Biochemist: The starting design is a 73-residue minibinder against a thioesterase from Leptospira.

Target: MISTPIQTRWMDMDPFAHVSNSVFVSYLEIGRVDYCRRRFGVKDVFEVPFILARIEIDLKKSIEIGHTVEVRTSVIRIGNSSWDFQSKIVESNTGDLFAIAKTVQVTFDHVRKCTVPIPPKIRAVLETDLKEFQRHTREG

Starting design: MNVRLFQFYKGGYLYIRIKTKDELIILAADSDFYFSEKDSFNDAPEIDENDKIIYLKSEEEVIAEAYRILNSL

A model of the two together, with the target as the first chain:
Amino acid sequence: MISTPIQTRWMDMDPFAHVSNSVFVSYLEIGRVDYCRRRFGVKDVFEVPFILARIEIDLKKSIEIGHTVEVRTSVIRIGNSSWDFQSKIVESNTGDLFAIAKTVQVTFDHVRKCTVPIPPKIRAVLETDLKEFQRHTREG
Amino acid sequence: MNVRLFQFYKGGYLYIRIKTKDELIILAADSDFYFSEKDSFNDAPEIDENDKIIYLKSEEEVIAEAYRILNSL
Repeated sequence: MISTPIQTRWMDMDPFAHVSNSVFVSYLEIGRVDYCRRRFGVKDVFEVPFILARIEIDLKKSIEIGHTVEVRTSVIRIGNSSWDFQSKIVESNTGDLFAIAKTVQVTFDHVRKCTVPIPPKIRAVLETDLKEFQRHTREG
Repeated sequence: MNVRLFQFYKGGYLYIRIKTKDELIILAADSDFYFSEKDSFNDAPEIDENDKIIYLKSEEEVIAEAYRILNSL
């Protein structure tokens, strides 16, 4: 699991001083980018050519200006050419859940317009983090 | 607030399905992306023949409209 602090901005807020719903999607992306940098050791997320085949988002609770926000990104599944993240947007102090999401990343050749197998180096990292998720789920 | 968004590719289309307590909104556009069955995307929600689908011109328009709907909720 990778925890990514989010700097909420006034520009993220709607007229009711809650983070706009579409901005939750941006926070999830920030978490995925941070995971790729820290776990895959890439400077730029585009060094891992993947596309999002699926995005599932459950918006649970509004984020307010006074909240301390983080995204928790975990590996929950690995396939031949794809892996799933589970991402949680939470209040860092209370653990309150603002949103939960699942995304399916597919390694993809943009020139050939086809899926390709997960590179072995990337797979090894994903397998380590999947084992951590499975251990954490038994304890939690 | 209980809003669920599901974005997925099926049958040469990009779909975004937005479900609230009172509404179901389905947006779709043609897509060039194809995924093999070995990647197992079989947990996507079914699109019912009777569902009202709003067809847009591009994937970019589907995503932009979905965000506009999300921000209206």

How does it sit?

Structural biologist: Every structure and outcome here is computed, with no experimental confirmation. The binder's first strand pairs with a target strand, V3, L5 and Q7 making backbone hydrogen bonds to target L59, I57 and I55. Binder loop residues F33, F35 and F41 cover a hydrophobic patch including target I51, A53 and V106, while the binder's helix meets target N21, S22 and V25. This design is our first template, the running best against which candidates are compared.

Biochemist: Should F41Y with N42E be considered a gain-of-binding candidate?

Structural biologist: No, predicted binding is neutral. F41 rests against target A53, R54, V104 and V106, whereas tyrosine finds no stable contact. Its loop neighbour 42 only grazes target R54 either way. The contacts don't explain why the loss is tolerated.

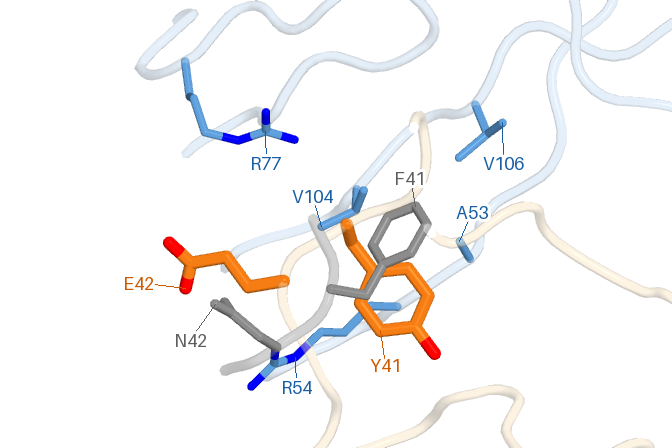
F41Y and N42E near target A53, R54, V104 and V106, with old side chains gray, new ones orange and target residues blue. In every panel, a dashed line is a polar contact in that particular model; the text follows the consensus of the predictions, so the two can differ.

Biochemist: So if I introduce F33I and S40D, does binding go down?

Structural biologist: No, it is predicted to rise, and both loop substitutions enter the template. I33 still covers target I51 and F108. Unlike serine, D40 touches target G79 and hydrogen-bonds to S82 and the N80 backbone, suitable partners for a carboxylate. Binder D32 also gains a salt bridge to target K113. Neither substitution can be credited alone.

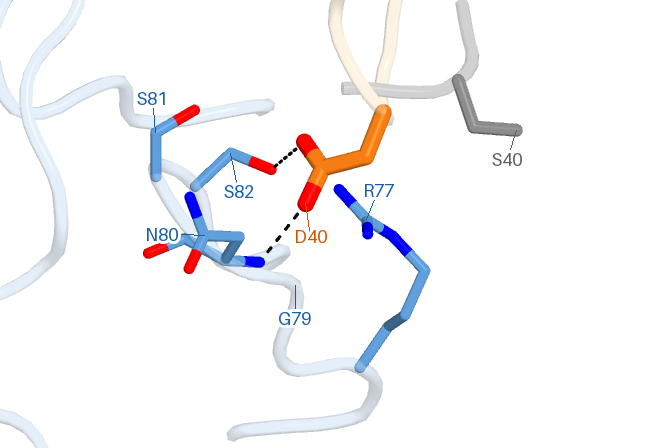
S40D beside target G79, N80 and S82.

Biochemist: Is D32E with Y67F predicted to strengthen or weaken binding?

Structural biologist: Neither; it stays about the same. E32 keeps the bridge to target K113, and helix residue F67 still meets target S22 and V25, suggesting the hydroxyl is dispensable.

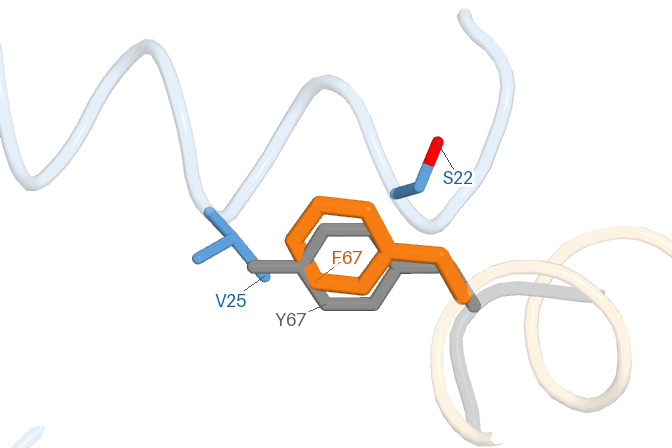
Y67F beside target S22 and V25.

Biochemist: Is K10E with N71D likely to gain or lose affinity?

Structural biologist: Neither; predicted affinity holds. Strand residue E10 merely brushes target R54, and helix residue D71 preserves asparagine's hydrogen bonds to target N21 and S22.

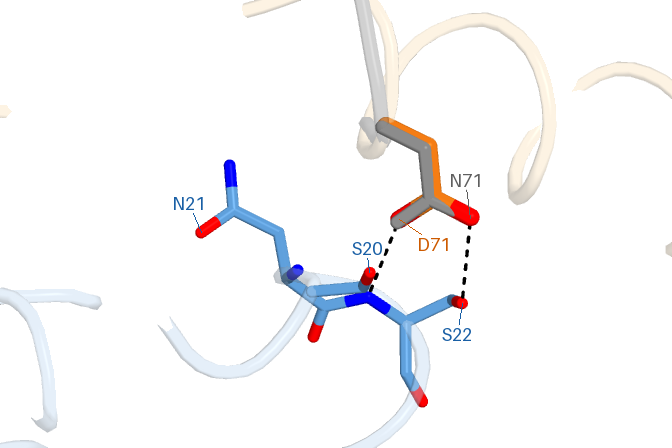
N71D beside target S20, N21 and S22.

Biochemist: Would M1I with F41E strengthen the binder's grip?

Structural biologist: No, the modelled grip weakens. Terminal I1 retains contact with target L59 and S62. E41 hydrogen-bonds to target S82 but loses V104 and T115. Putting a charge on that hydrophobic patch is a plausible cost.

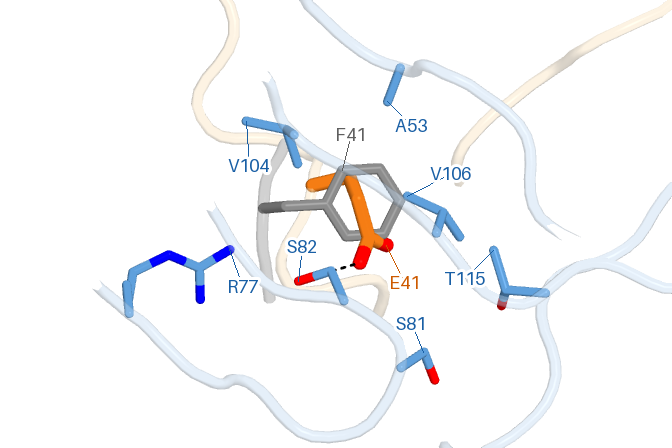
F41E among target A53, S82, V104 and V106.

Biochemist: Is D43N with Y67E worth synthesizing for tighter binding?

Structural biologist: No, it is predicted to bind worse. Loop residue N43 adds a hydrogen bond to target R54, but E67 loses target V25, which probably suits a ring better than a carboxylate.

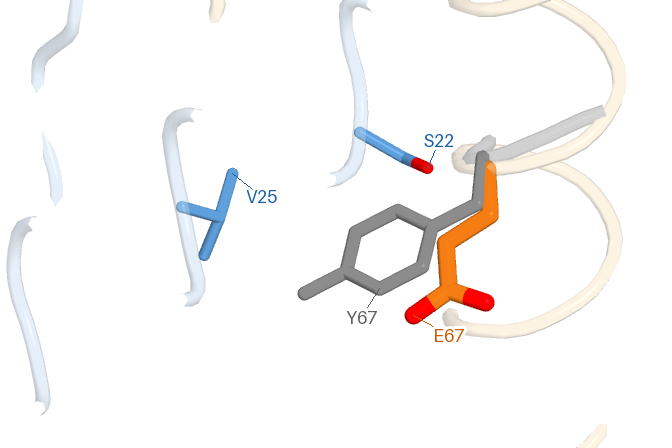
Y67E beside target S22 and V25.

Biochemist: Does V3I count as a gain-of-binding substitution?

Structural biologist: No, computed binding is neutral. Both branched side chains lie against target L59, with the backbone pairing intact.

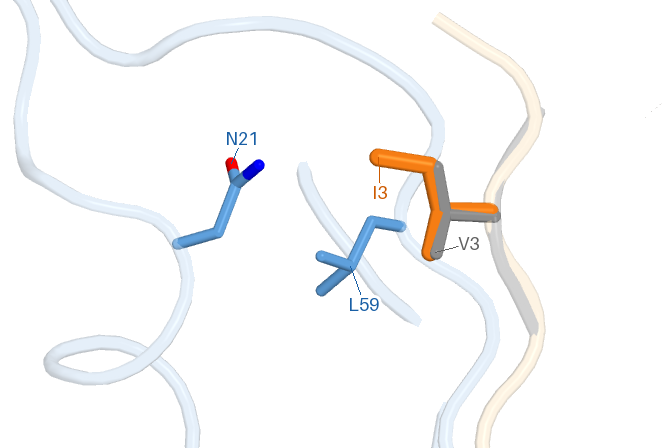
V3I near target N21 and L59.

Biochemist: If I introduce L5E, does binding go down?

Structural biologist: Yes, predicted binding drops. E5 keeps its backbone bond to target I57 but loses leucine's packing there, and binder D40 and Y67 lose contacts too. Strand pairing apparently needs hydrophobic support here.

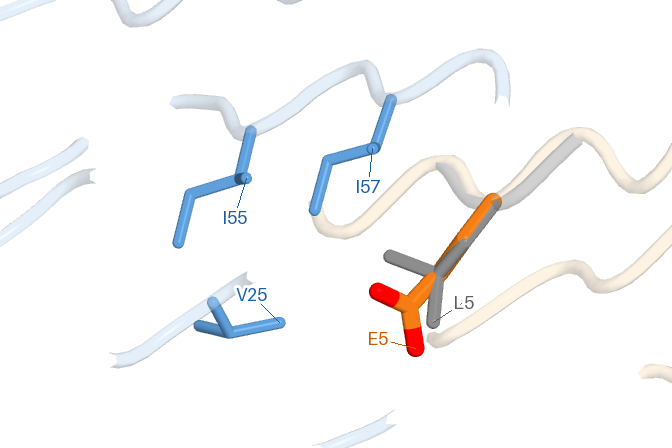
L5E near target V25, I55 and I57.

Biochemist: Is L5V with F35Y predicted to strengthen or weaken binding?

Structural biologist: To weaken it. The shorter valine also loses side-chain contact with target I57, while Y35 keeps target I51, A53 and T115 but loses F108. Either loss could matter.

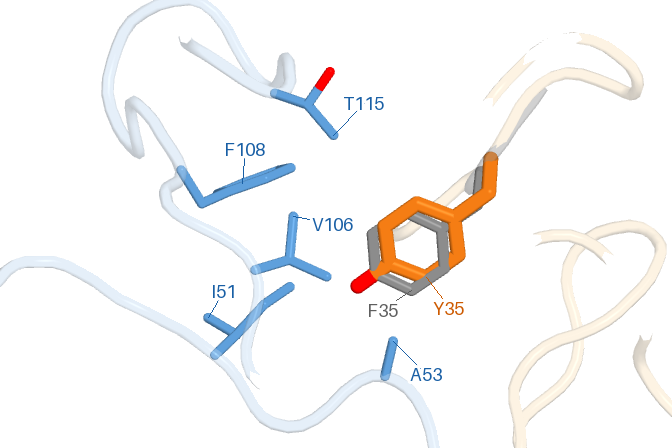
F35Y among target I51, A53, F108 and T115.

Biochemist: How would you assess the affinity of R4N with N71G?

Structural biologist: It is expected to hold. Strand position 4 trades salt bridges with target E56 and D58 for a hydrogen bond to D58. G71 gives up the bonds to target N21 and S22, though binder L70 now nestles against both, perhaps compensating.

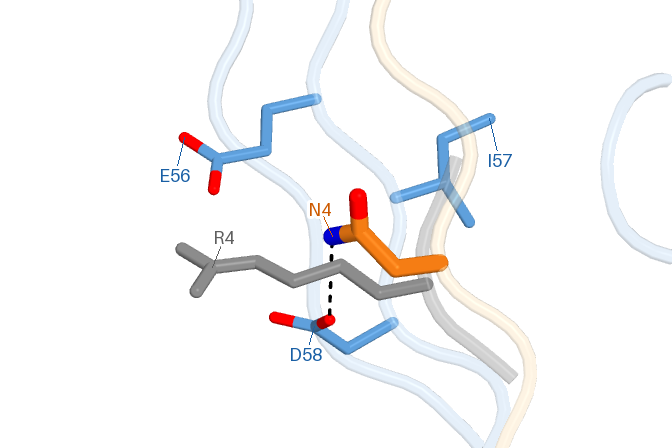
R4N beside target E56 and D58.

Biochemist: Would F6R tighten the grip?

Structural biologist: Yes, predicted binding strengthens, and R6 joins the template. Phenylalanine simply leans on target E56. Arginine keeps that contact, forms salt bridges with target E56 and D58, and hydrogen-bonds to the I57 backbone. Its long, positive side chain seems well matched to this acidic stretch of strand.

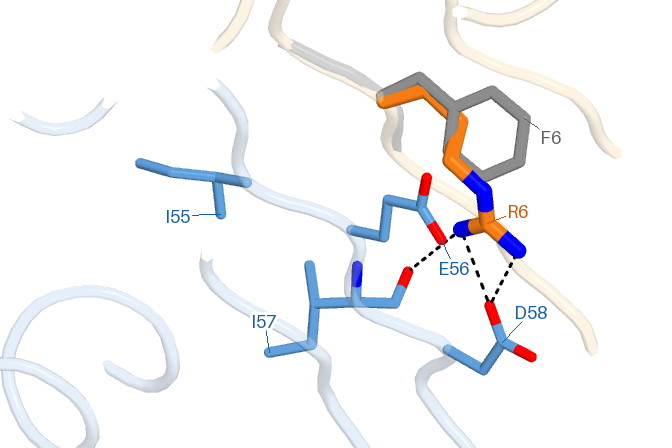
F6R beside target E56, I57 and D58.

Biochemist: Is V3I with A44P worth making?

Structural biologist: Likely so; predicted binding improves, and both are carried forward. I3 still meets target L59, and loop position 44 still only skims target R54. Binder D40 exchanges its contacts with target G79 and S82 for a salt bridge to R77. V3I alone is neutral on the earlier template, so proline may help by stiffening the loop, but no candidate isolates it.

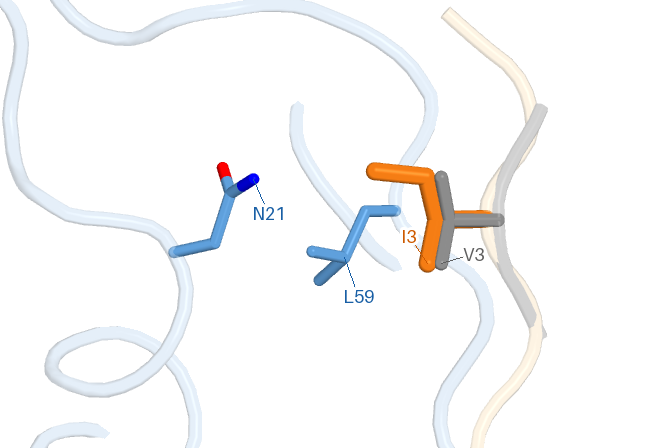
V3I near target N21 and L59.

Biochemist: Should F8M be considered a gain-of-binding substitution?

Structural biologist: No, it is predicted to lose binding. Strand residue F8 hardly reaches target A53 and R54, while methionine settles against R54. Binder I33 loses target F108 as binder F35 gains it, so the contacts offer no clear explanation.

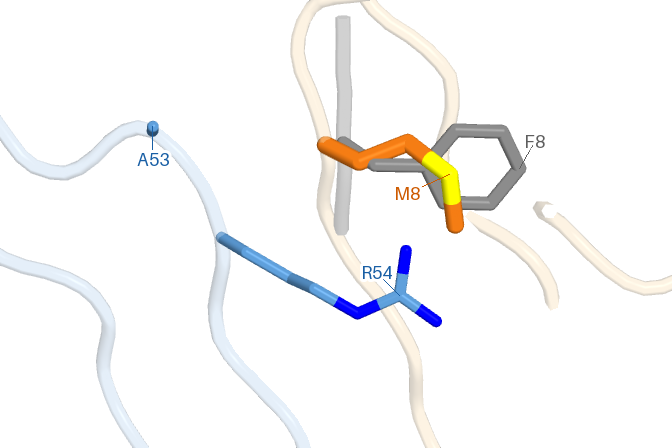
F8M beside target A53 and R54.

Biochemist: And with R4H, does binding go down?

Structural biologist: No, modelled binding holds steady. A hydrogen bond replaces the salt bridge to target D58, again suggesting that position 4 needs no charge.

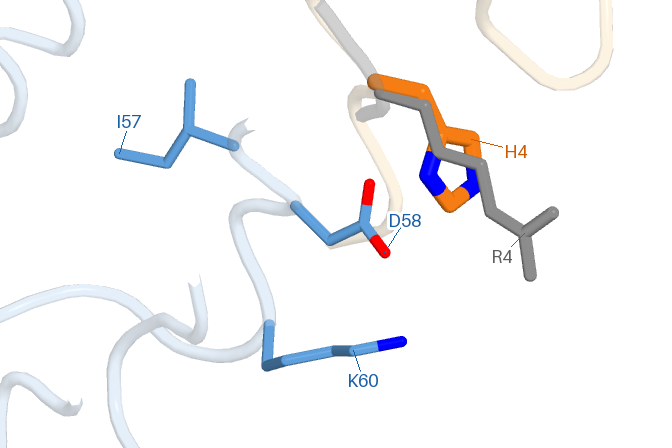
R4H near target D58 and K60.

Biochemist: Does R6K with L70N strengthen or weaken predicted binding?

Structural biologist: It weakens it greatly. Though still positive, K6 loses the bridges to target E56 and D58 and the bond to I57, and sits near the like-charged target R54. On the helix, N70 loses contact with target S22. Lysine probably cannot reproduce arginine's broad hydrogen bonding, although both substitutions may contribute.

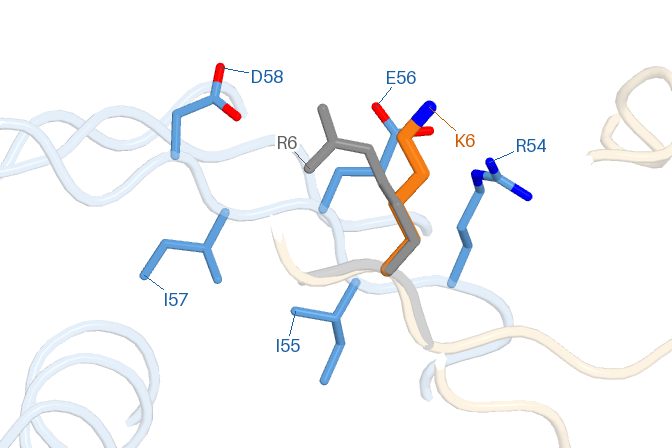
R6K near target R54, E56 and D58.

Biochemist: Is F41R with L70F likely to gain or lose affinity?

Structural biologist: It is expected to lose affinity. F70 adds contact with target L59, but R41 abandons target A53, V106 and T115. As with glutamate, charge at 41 looks poorly suited.

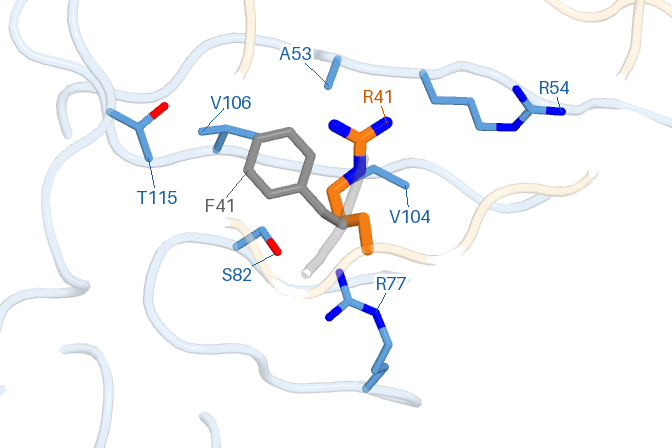
F41R among target A53, S82, V104 and V106.

Biochemist: Would L5R with R6Y strengthen the grip?

Structural biologist: No, the predicted grip is far weaker. Both positions lose their hold on the target strand around I57, and the binder shifts, pairing its Y15 with target A53. Removing the hydrophobic contact and the salt bridges together probably unseats the strand.

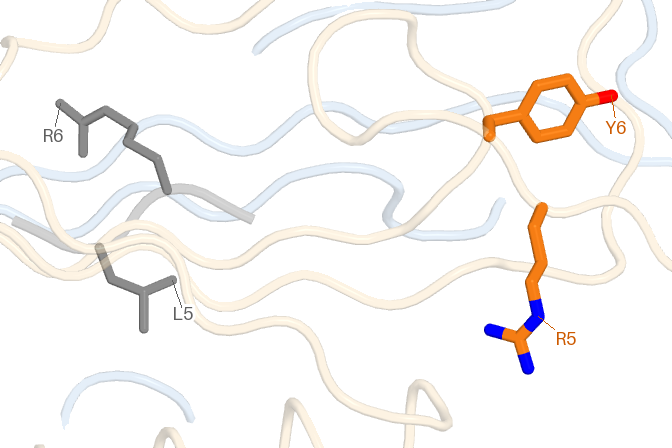
L5R and R6Y, with the old binder laid onto the new pose.

Biochemist: Is D32P with N42F worth synthesizing for tighter binding?

Structural biologist: Probably not; computed binding looks unchanged. Neither new loop residue engages the target steadily, so the lost bridge from binder D32 to target K113 appears expendable.

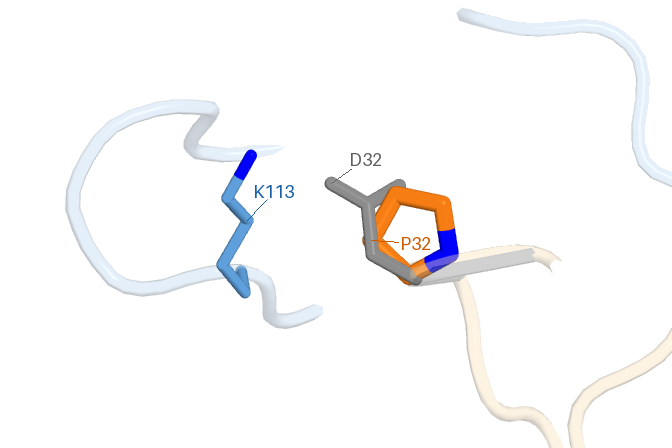
D32P near target K113.

Biochemist: Which design comes out best overall?

Structural biologist: The template carrying V3I, F6R, F33I, S40D and A44P. It is predicted to bind far better than the start, with a confidently modelled interface.

Its sequence: MNIRLRQFYKGGYLYIRIKTKDELIILAADSDIYFSEKDDFNDPPEIDENDKIIYLKSEEEVIAEAYRILNSL

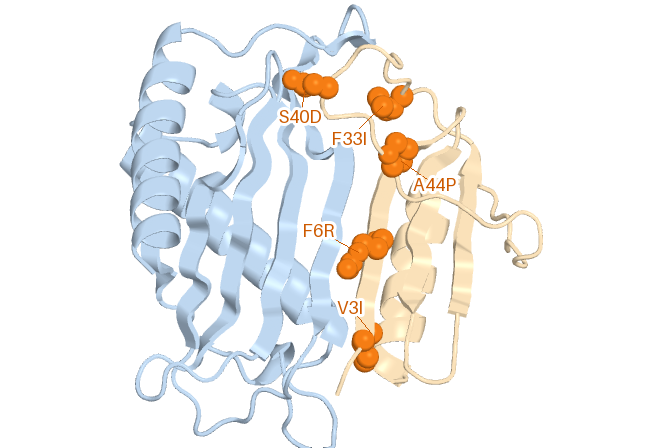
The final complex, target pale blue and binder pale orange, with side chains that differ from the start as orange spheres.

Biochemist: What does this target want from a binder?

Structural biologist: The predictions favor a strand paired along target I55 to L59, with valine or isoleucine at binder position 3, leucine at 5 against target I57, arginine at 6 bridging target E56 and D58, and phenylalanine over methionine at 8. In the binder's loop, they favor hydrophobic I33, F35 and F41 over the patch around target I51, A53 and V106, together with P44 and with D40 near target R77 and N80. On the helix, an aromatic residue at 67 and leucine at 70 appear to suit the surface around target S22. Binder positions 4, 32, 42 and 71 tolerate the changes tried.

The predictions argue against charging or shortening L5, replacing R6 even with lysine, and putting a charge at 41 or an acid at 67, though most of those warnings rest on paired substitutions.